# Substitutions in a minibinder against an ASCH domain-containing protein

The target is an ASCH domain-containing protein from Eubacteriales.

Target sequence: MKQFFVQMIDNSMSSQWWKEIIEHFVKAGDTFEIRCWREEAAEIGEASLYGTVVADGYEVSVKGSVTEELLGKLLAEAPADKSIYNKMTKYFTIHVRNDLCDIWSEHYGTEMVIDIISDADIEFFEQVMGQYPGSFSIGESKNG

Starting minibinder sequence: ASERERLIFRIAFLAPGAGLDEDDLEELSDEEVVATFLRAAKSGLFTGVNAPDYKENADPFAERYYRHIVLR

In silico complex, binder last:
Amino acid sequence: MKQFFVQMIDNSMSSQWWKEIIEHFVKAGDTFEIRCWREEAAEIGEASLYGTVVADGYEVSVKGSVTEELLGKLLAEAPADKSIYNKMTKYFTIHVRNDLCDIWSEHYGTEMVIDIISDADIEFFEQVMGQYPGSFSIGESKNG
Amino acid sequence: ASERERLIFRIAFLAPGAGLDEDDLEELSDEEVVATFLRAAKSGLFTGVNAPDYKENADPFAERYYRHIVLR
Repeated sequence: MKQFFVQMIDNSMSSQWWKEIIEHFVKAGDTFEIRCWREEAAEIGEASLYGTVVADGYEVSVKGSVTEELLGKLLAEAPADKSIYNKMTKYFTIHVRNDLCDIWSEHYGTEMVIDIISDADIEFFEQVMGQYPGSFSIGESKNG
Repeated sequence: ASERERLIFRIAFLAPGAGLDEDDLEELSDEEVVATFLRAAKSGLFTGVNAPDYKENADPFAERYYRHIVLR
């Protein structure tokens, strides 16, 4: 098992890398949490179609099981709001865990912490990120 | 990874100007890790495309970490 920290440093990136990671690792039936800032009414409204909404301080937590519809939406969307930076996803936080991985997508996908179990999946991850030289800062955790 | 572990990684990799590596941060208490995050964010030490967000929203982010790591 390895644990990686990914930080996007190229503000011109498309979300292709993010979608490649999500499509490979996330399966229908996986447990998810989406977290939004409480002011993000549109994002909360859409996420609420897929899970149970709980207020949590400045945030709202939406937890559920990944459906094919949710996964399809995540893979198809190109976020329009670039008010602060180029978002990979419209959701501030997405957490998915399964028998392959534990993924935390943060800051609209510009950061990711990913725990990967198998060597084959580690090679896949490294191959995807290797397609984008200079676009990311990537660290490997000692605790992985 | 736990939220404390992820916050430590975030400081160590995204705010190297704070001068604390993973090992240094792991020795701190939960409260000290959150305080370190807040100081680094307000000082503009975070890097990456989201660096302005860390500085502008340092207090809300620290509140989340305090609630989830210190208070649970």

All structures and binding changes described here are computational predictions, not experimental observations.

## Valine in place of Arg10 and lysine in place of Thr47

Against the starting sequence, our first working design, valine in place of Arg10 with lysine in place of Thr47 is predicted to give a far poorer binder. Arg10, in the binder's first helix, lies against target Phe5 and forms a salt bridge with target Glu111. Thr47, in a loop, hydrogen-bonds to target Gln7. The mutant cannot be placed reliably on the target, and the loss cannot be divided between the substitutions. Neither is kept.

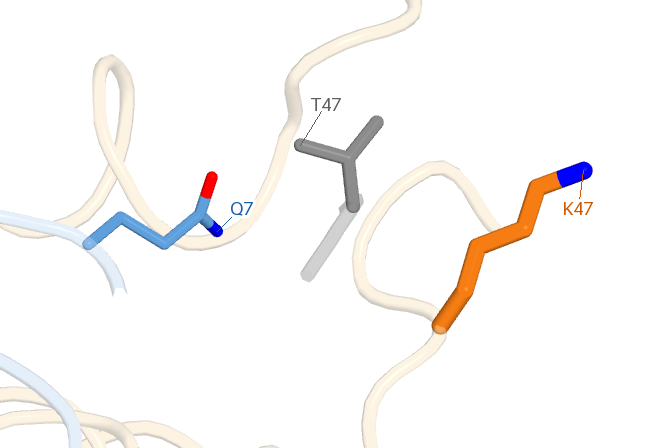
Lysine (orange) in place of Thr47 (gray), overlaid on the working design's pose, with target Gln7 in blue. In every panel, a dashed line is a polar contact in that particular model; the text counts only contacts that most of the models share.

## Leucine in place of Arg10 and aspartate in place of Glu63

If the binder takes on leucine in place of Arg10 and aspartate in place of Glu63, its predicted engagement with the target is severely impaired. Leucine cannot form the salt bridge to target Glu111, and aspartate shortens a fourth-helix side chain that rests on target Tyr58. Either could matter, and no dependable structure is available to distinguish them. Both are discarded.

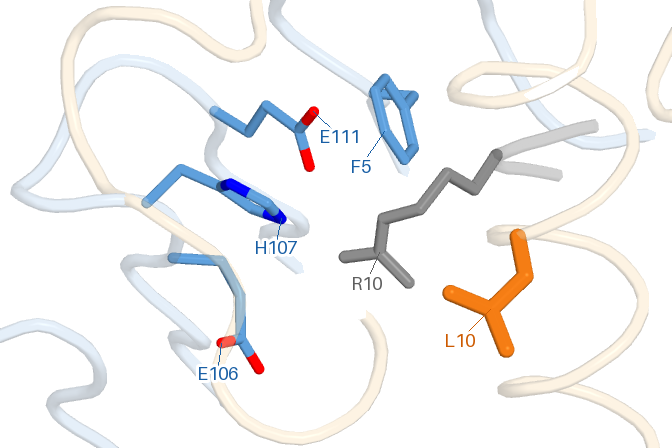
Leucine in place of Arg10, overlaid on the working design's pose near target Phe5, Glu106, His107 and Glu111.

## Glutamate in place of Phe9

Glutamate in place of Phe9 has an unfavorable computed effect on binding. From the first helix, the phenylalanine ring touches target Gln3, Phe5 and Ser141, whereas glutamate retains only Phe5. Hydrogen bonds from binder Ala1 to target Asp115 and from binder Glu22 to target Ser141 also disappear. A charged group is probably ill suited to covering this partly aromatic surface. The substitution is rejected.

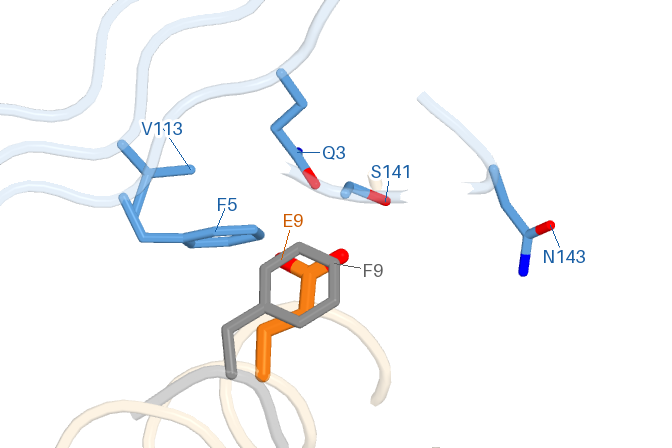
Glutamate in place of Phe9, with target Gln3, Phe5 and Ser141.

## Tyrosine in place of Asp53

With tyrosine in place of Asp53, predicted binding is about the same as in the working design. Asp53, in the fourth helix, touches target Tyr85 and hydrogen-bonds to target His107. Tyrosine keeps the first contact and trades the second for packing and a backbone hydrogen bond at target Ile84. Elsewhere, binder Asp21 gains a salt bridge to target Lys142, while binder Val49 loses its backbone bond to target Met8. Gains and losses appear to cancel, and Asp53 stays.

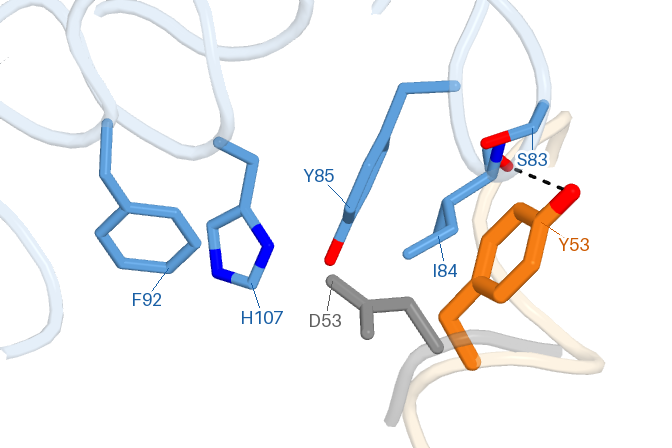
Tyrosine in place of Asp53, with target Ile84, Tyr85 and His107.

## Leucine in place of Phe9

With leucine in place of Phe9, predicted binding goes up. Leucine meets the same target residues as the ring did: Gln3, Phe5 and Ser141. The backbone of binder Ala1 gains a hydrogen bond to target Asp102, and binder Glu22 settles against target Ser141 and bonds to the backbone of target Lys142. A smaller side chain that remains hydrophobic may let its neighbors seat more closely. Leu9 enters the working design.

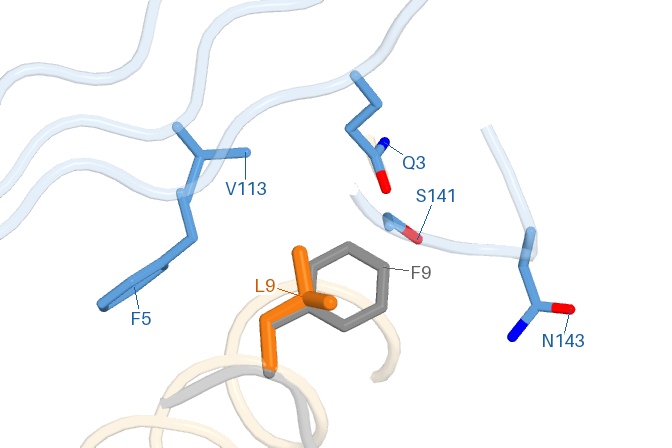
Leucine in place of Phe9, with target Gln3, Phe5, Val113 and Ser141.

## Valine in place of Asn50 and aspartate in place of Phe61

Against the working design, valine in place of Asn50 with aspartate in place of Phe61 is predicted to leave a much poorer binder. Both sit in the fourth helix. Asn50 hydrogen-bonds to target Thr110 and Glu111, which a valine side chain cannot do. Phe61 nestles among target Trp37, Phe92 and His107, an unpromising setting for a small acid. The mutant yields no trustworthy pose, and either change could be responsible. Neither is carried forward.

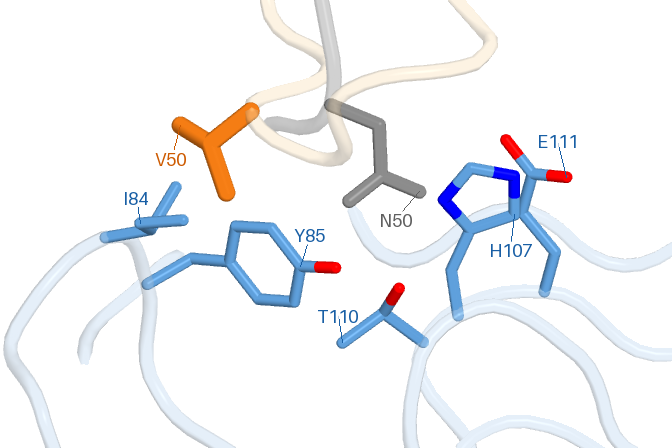
Valine in place of Asn50, overlaid on the working design's pose near target His107, Thr110 and Glu111.

## Glutamine in place of Ala1 and phenylalanine in place of Val49

If the binder takes on glutamine in place of Ala1 and phenylalanine in place of Val49, its engagement is expected to be impaired. At the N-terminus, glutamine exchanges backbone hydrogen bonds to target Asp102 and Asp115 for packing there and a hydrogen bond to target Trp104. In the loop before the fourth helix, phenylalanine keeps valine's contacts with target Met8, Asn11 and Thr110 but loses Ile9. The cost could arise at either site, and both substitutions are dropped.

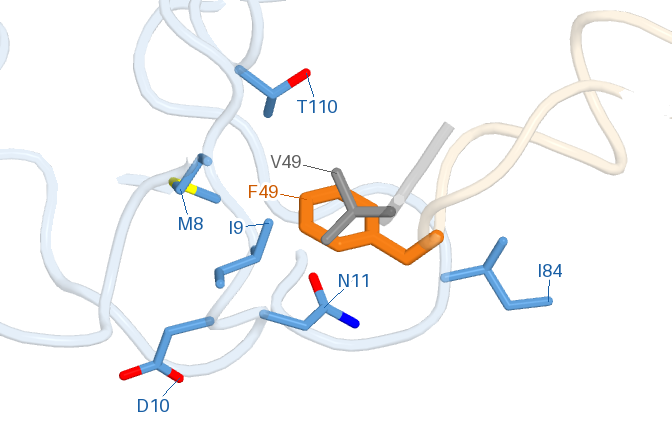
Phenylalanine in place of Val49, with target Met8, Ile9, Asn11 and Thr110.

## Methionine in place of Tyr54

Methionine in place of Tyr54 has essentially no computed effect on binding. This fourth-helix tyrosine touches and hydrogen-bonds to target His107 and Glu111, whereas methionine only grazes His107. Binder Ala1 and Thr47 also lose backbone hydrogen bonds. A new salt bridge from binder Arg6 to target Glu106 and added contact between binder Arg10 and target Glu111 may compensate. Tyr54 is retained.

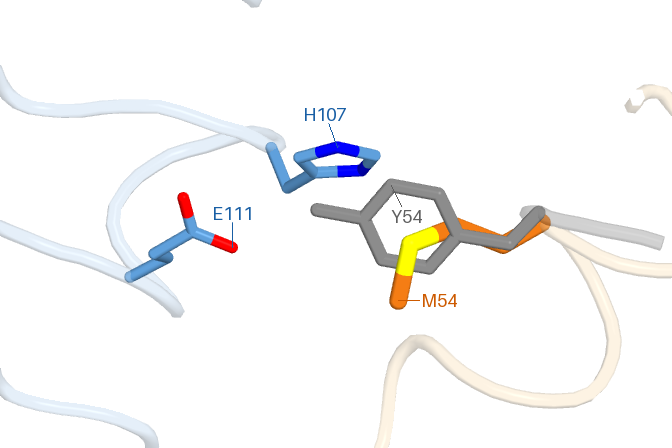
Methionine in place of Tyr54, with target His107 and Glu111.

## Arginine in place of Phe61

With arginine in place of Phe61, the modelled complex is far looser than that of the working design. Arginine abandons target Trp37, Phe92 and His107 and lies against target Tyr58 instead. New polar contacts elsewhere, including one from binder Asn50 to target Gln7, do not make up the difference. The aromatic cluster seems to need a nonpolar partner, and Phe61 stays.

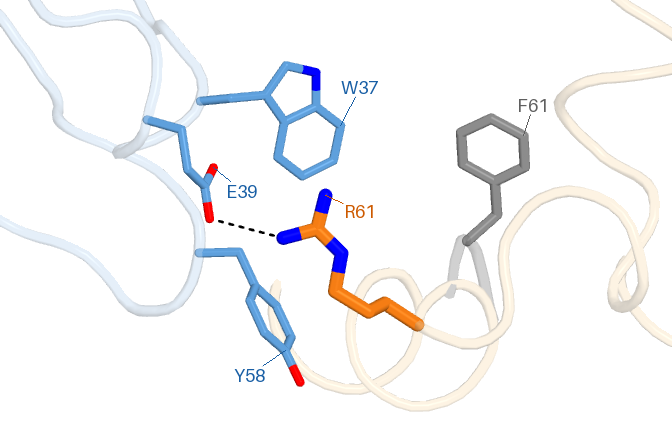
Arginine in place of Phe61, with the earlier binder overlaid on the mutant's pose near target Trp37, Glu39 and Tyr58.

## Isoleucine in place of Val49

With isoleucine in place of Val49, predicted binding rises. The loop residue still touches target Met8, Ile9 and Thr110, though no longer Asn11, so the contacts alone do not explain the gain. Isoleucine keeps valine's branching at the beta carbon and adds one carbon, which may fill the site better while preserving the loop's shape. Ile49 joins Leu9 in the working design.

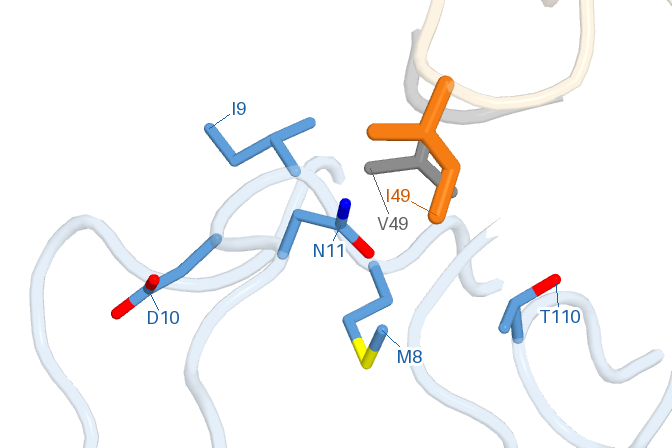
Isoleucine in place of Val49, with target Met8, Ile9, Asn11 and Thr110.

## Serine in place of Leu14

Against the working design, serine in place of Leu14 is predicted to make a far poorer binder. Leu14, in the first helix, covers target Phe5 and Gln7. Serine offers much less nonpolar surface, but without a reliable model of the mutant complex the cause remains uncertain. This mutant is set aside.

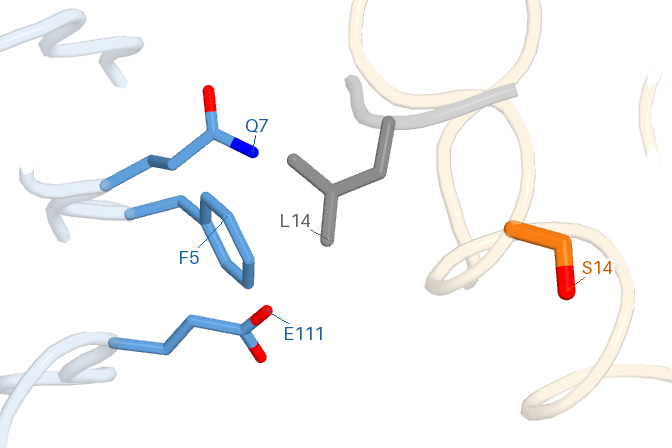
Serine in place of Leu14, overlaid on the working design's pose near target Phe5, Gln7 and Glu111.

## Tyrosine in place of Arg6

If the binder takes on tyrosine in place of Arg6, its engagement is predicted to weaken. Both side chains reach from the first helix to target Trp104 and Val113, and tyrosine adds packing and a backbone hydrogen bond at target Asp102. The extra contacts do not account for a loss. One possibility is that arginine's positive charge better suits this acidic part of the target. Arg6 remains.

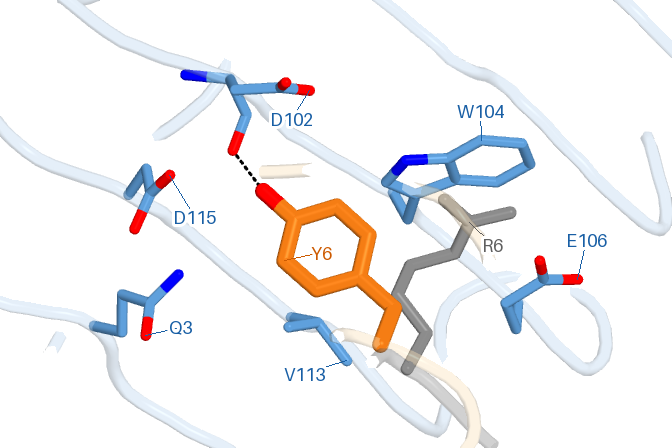
Tyrosine in place of Arg6, with target Asp102, Trp104, Glu106 and Val113.

## Leucine in place of Arg10

On its own, leucine in place of Arg10 has a strongly unfavorable computed effect on binding. No credible pose emerges, and leucine has no charge with which to replace the salt bridge to target Glu111. Every mutant lacking Arg10 fares badly, and this one isolates the position, suggesting that the charge pair anchors the first helix. Arg10 is kept.

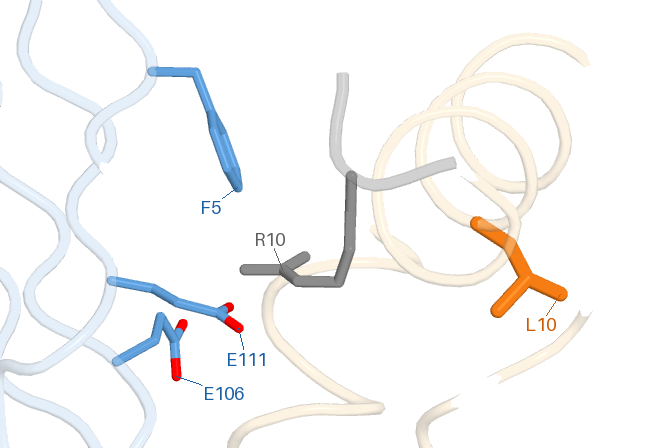
Leucine in place of Arg10, overlaid on the working design's pose near target Phe5, Glu106 and Glu111.

## Arginine in place of Ala1

With arginine in place of Ala1, binding is expected to be much looser than in the working design. Ala1 uses its backbone to hydrogen-bond to target Asp102 and Asp115. Arginine instead forms a salt bridge with Asp115 and engages target Gln3, which loses its contact with binder Leu9. The long side chain may unseat the start of the helix despite its complementary charge. Ala1 stays.

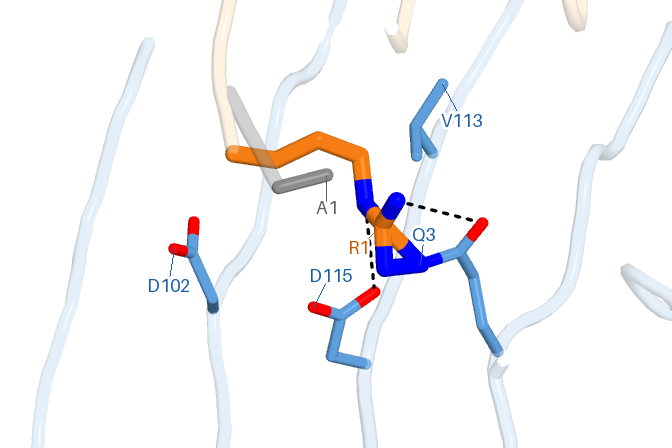
Arginine in place of Ala1, with target Gln3, Asp102 and Asp115.

## Serine in place of Leu14 and alanine in place of Glu27

With serine in place of Leu14 and alanine in place of Glu27, predicted binding goes up. Serine replaces leucine's packing against target Phe5 and Gln7 with a hydrogen bond to Gln7. Binder Arg6 gains a salt bridge to target Glu106, while binder Pro60 leaves target Trp37 and Tyr58. Position 27, in the second helix, has no lasting target contact before or after.

Serine alone fares very badly in the same background, so Ala27 makes the difference when Ser14 is present. The contacts do not show why, although reduced negative charge or a steadier helix could contribute. Ala27 is untested alone, and both substitutions enter the working design.

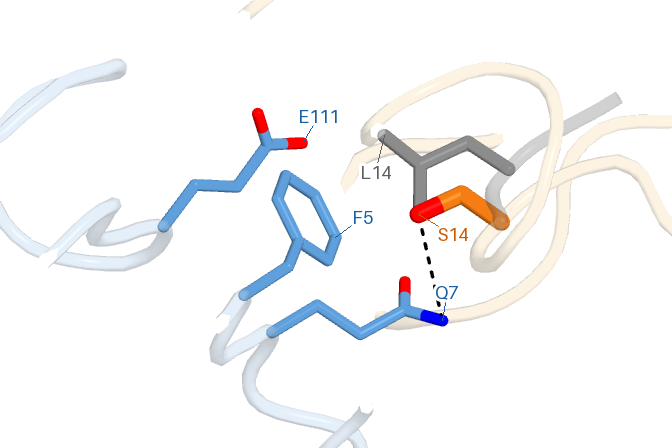
Serine in place of Leu14, with target Phe5, Gln7 and Glu111.

## Leucine in place of Ile49

Against the working design, leucine in place of Ile49 is predicted to leave a much poorer binder. Here Ile49 lies along target Met8 through Asn11, touches target Thr110 and pairs its backbone with that of Met8. The mutant has no well-defined placement. Because the two side chains are isomers, shape is the likely cause: beta branching may help hold the loop in register. Ile49 is retained.

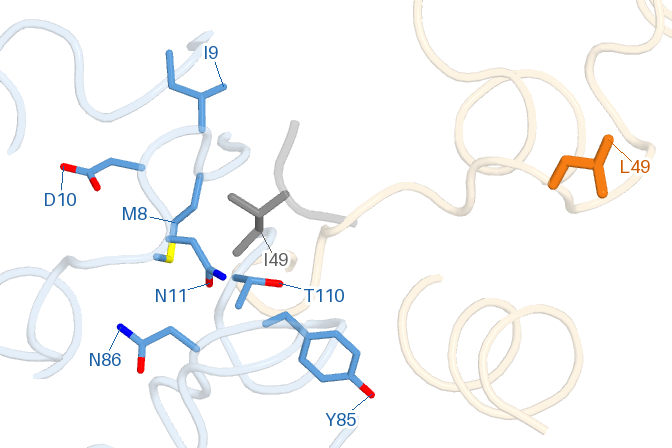
Leucine in place of Ile49, overlaid on the working design's pose near target Met8 through Asn11 and Thr110.

## Proline in place of Asp23

If the binder takes on proline in place of Asp23, its predicted engagement is greatly impaired. Asp23, in the second helix, forms a salt bridge with target Lys142. Proline removes the charge and may also distort the helix, and the modelled complex is too uncertain to separate these effects. Asp23 stays.

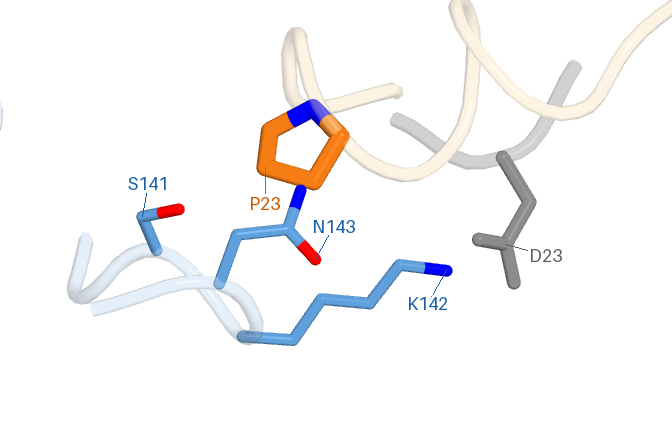
Proline in place of Asp23, overlaid on the working design's pose near target Ser141, Lys142 and Asn143.

## The resulting design and the target's preferences

The best design has leucine in place of Phe9, serine in place of Leu14, alanine in place of Glu27 and isoleucine in place of Val49. Its interface is modelled with confidence, and it is predicted to bind far better than the starting sequence.

Final sequence: ASERERLILRIAFSAPGAGLDEDDLEALSDEEVVATFLRAAKSGLFTGINAPDYKENADPFAERYYRHIVLR

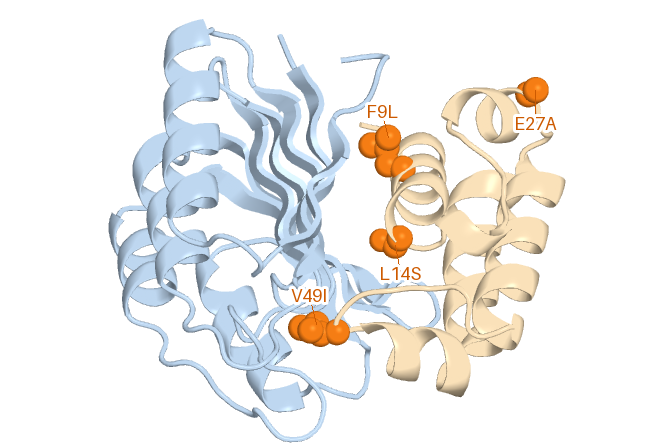
The whole final complex, with the target pale blue, the binder pale orange and the side chains that differ from the start as orange spheres.

The predictions favor nonpolar side chains of particular shapes at three binder positions. Leucine at 9 covers target Phe5, beta-branched isoleucine at 49 lies along target Met8 through Asn11, and phenylalanine at 61 meets target Trp37, Phe92 and His107. They also favor complementary charges, with arginines at 6 and 10 facing target Glu106 and Glu111, and aspartate at 23 facing target Lys142. Small alanine is preferred at position 1, and serine at 14 is favored only alongside alanine at 27. Positions 53 and 54 each tolerate the one substitution tried.

The predictions argue against glutamate at 9, arginine at 1 or 61, replacement of either first-helix arginine at 6 or 10, leucine at 49 and proline at 23. On this target, they reward matching shape and charge more consistently than simply adding contacts.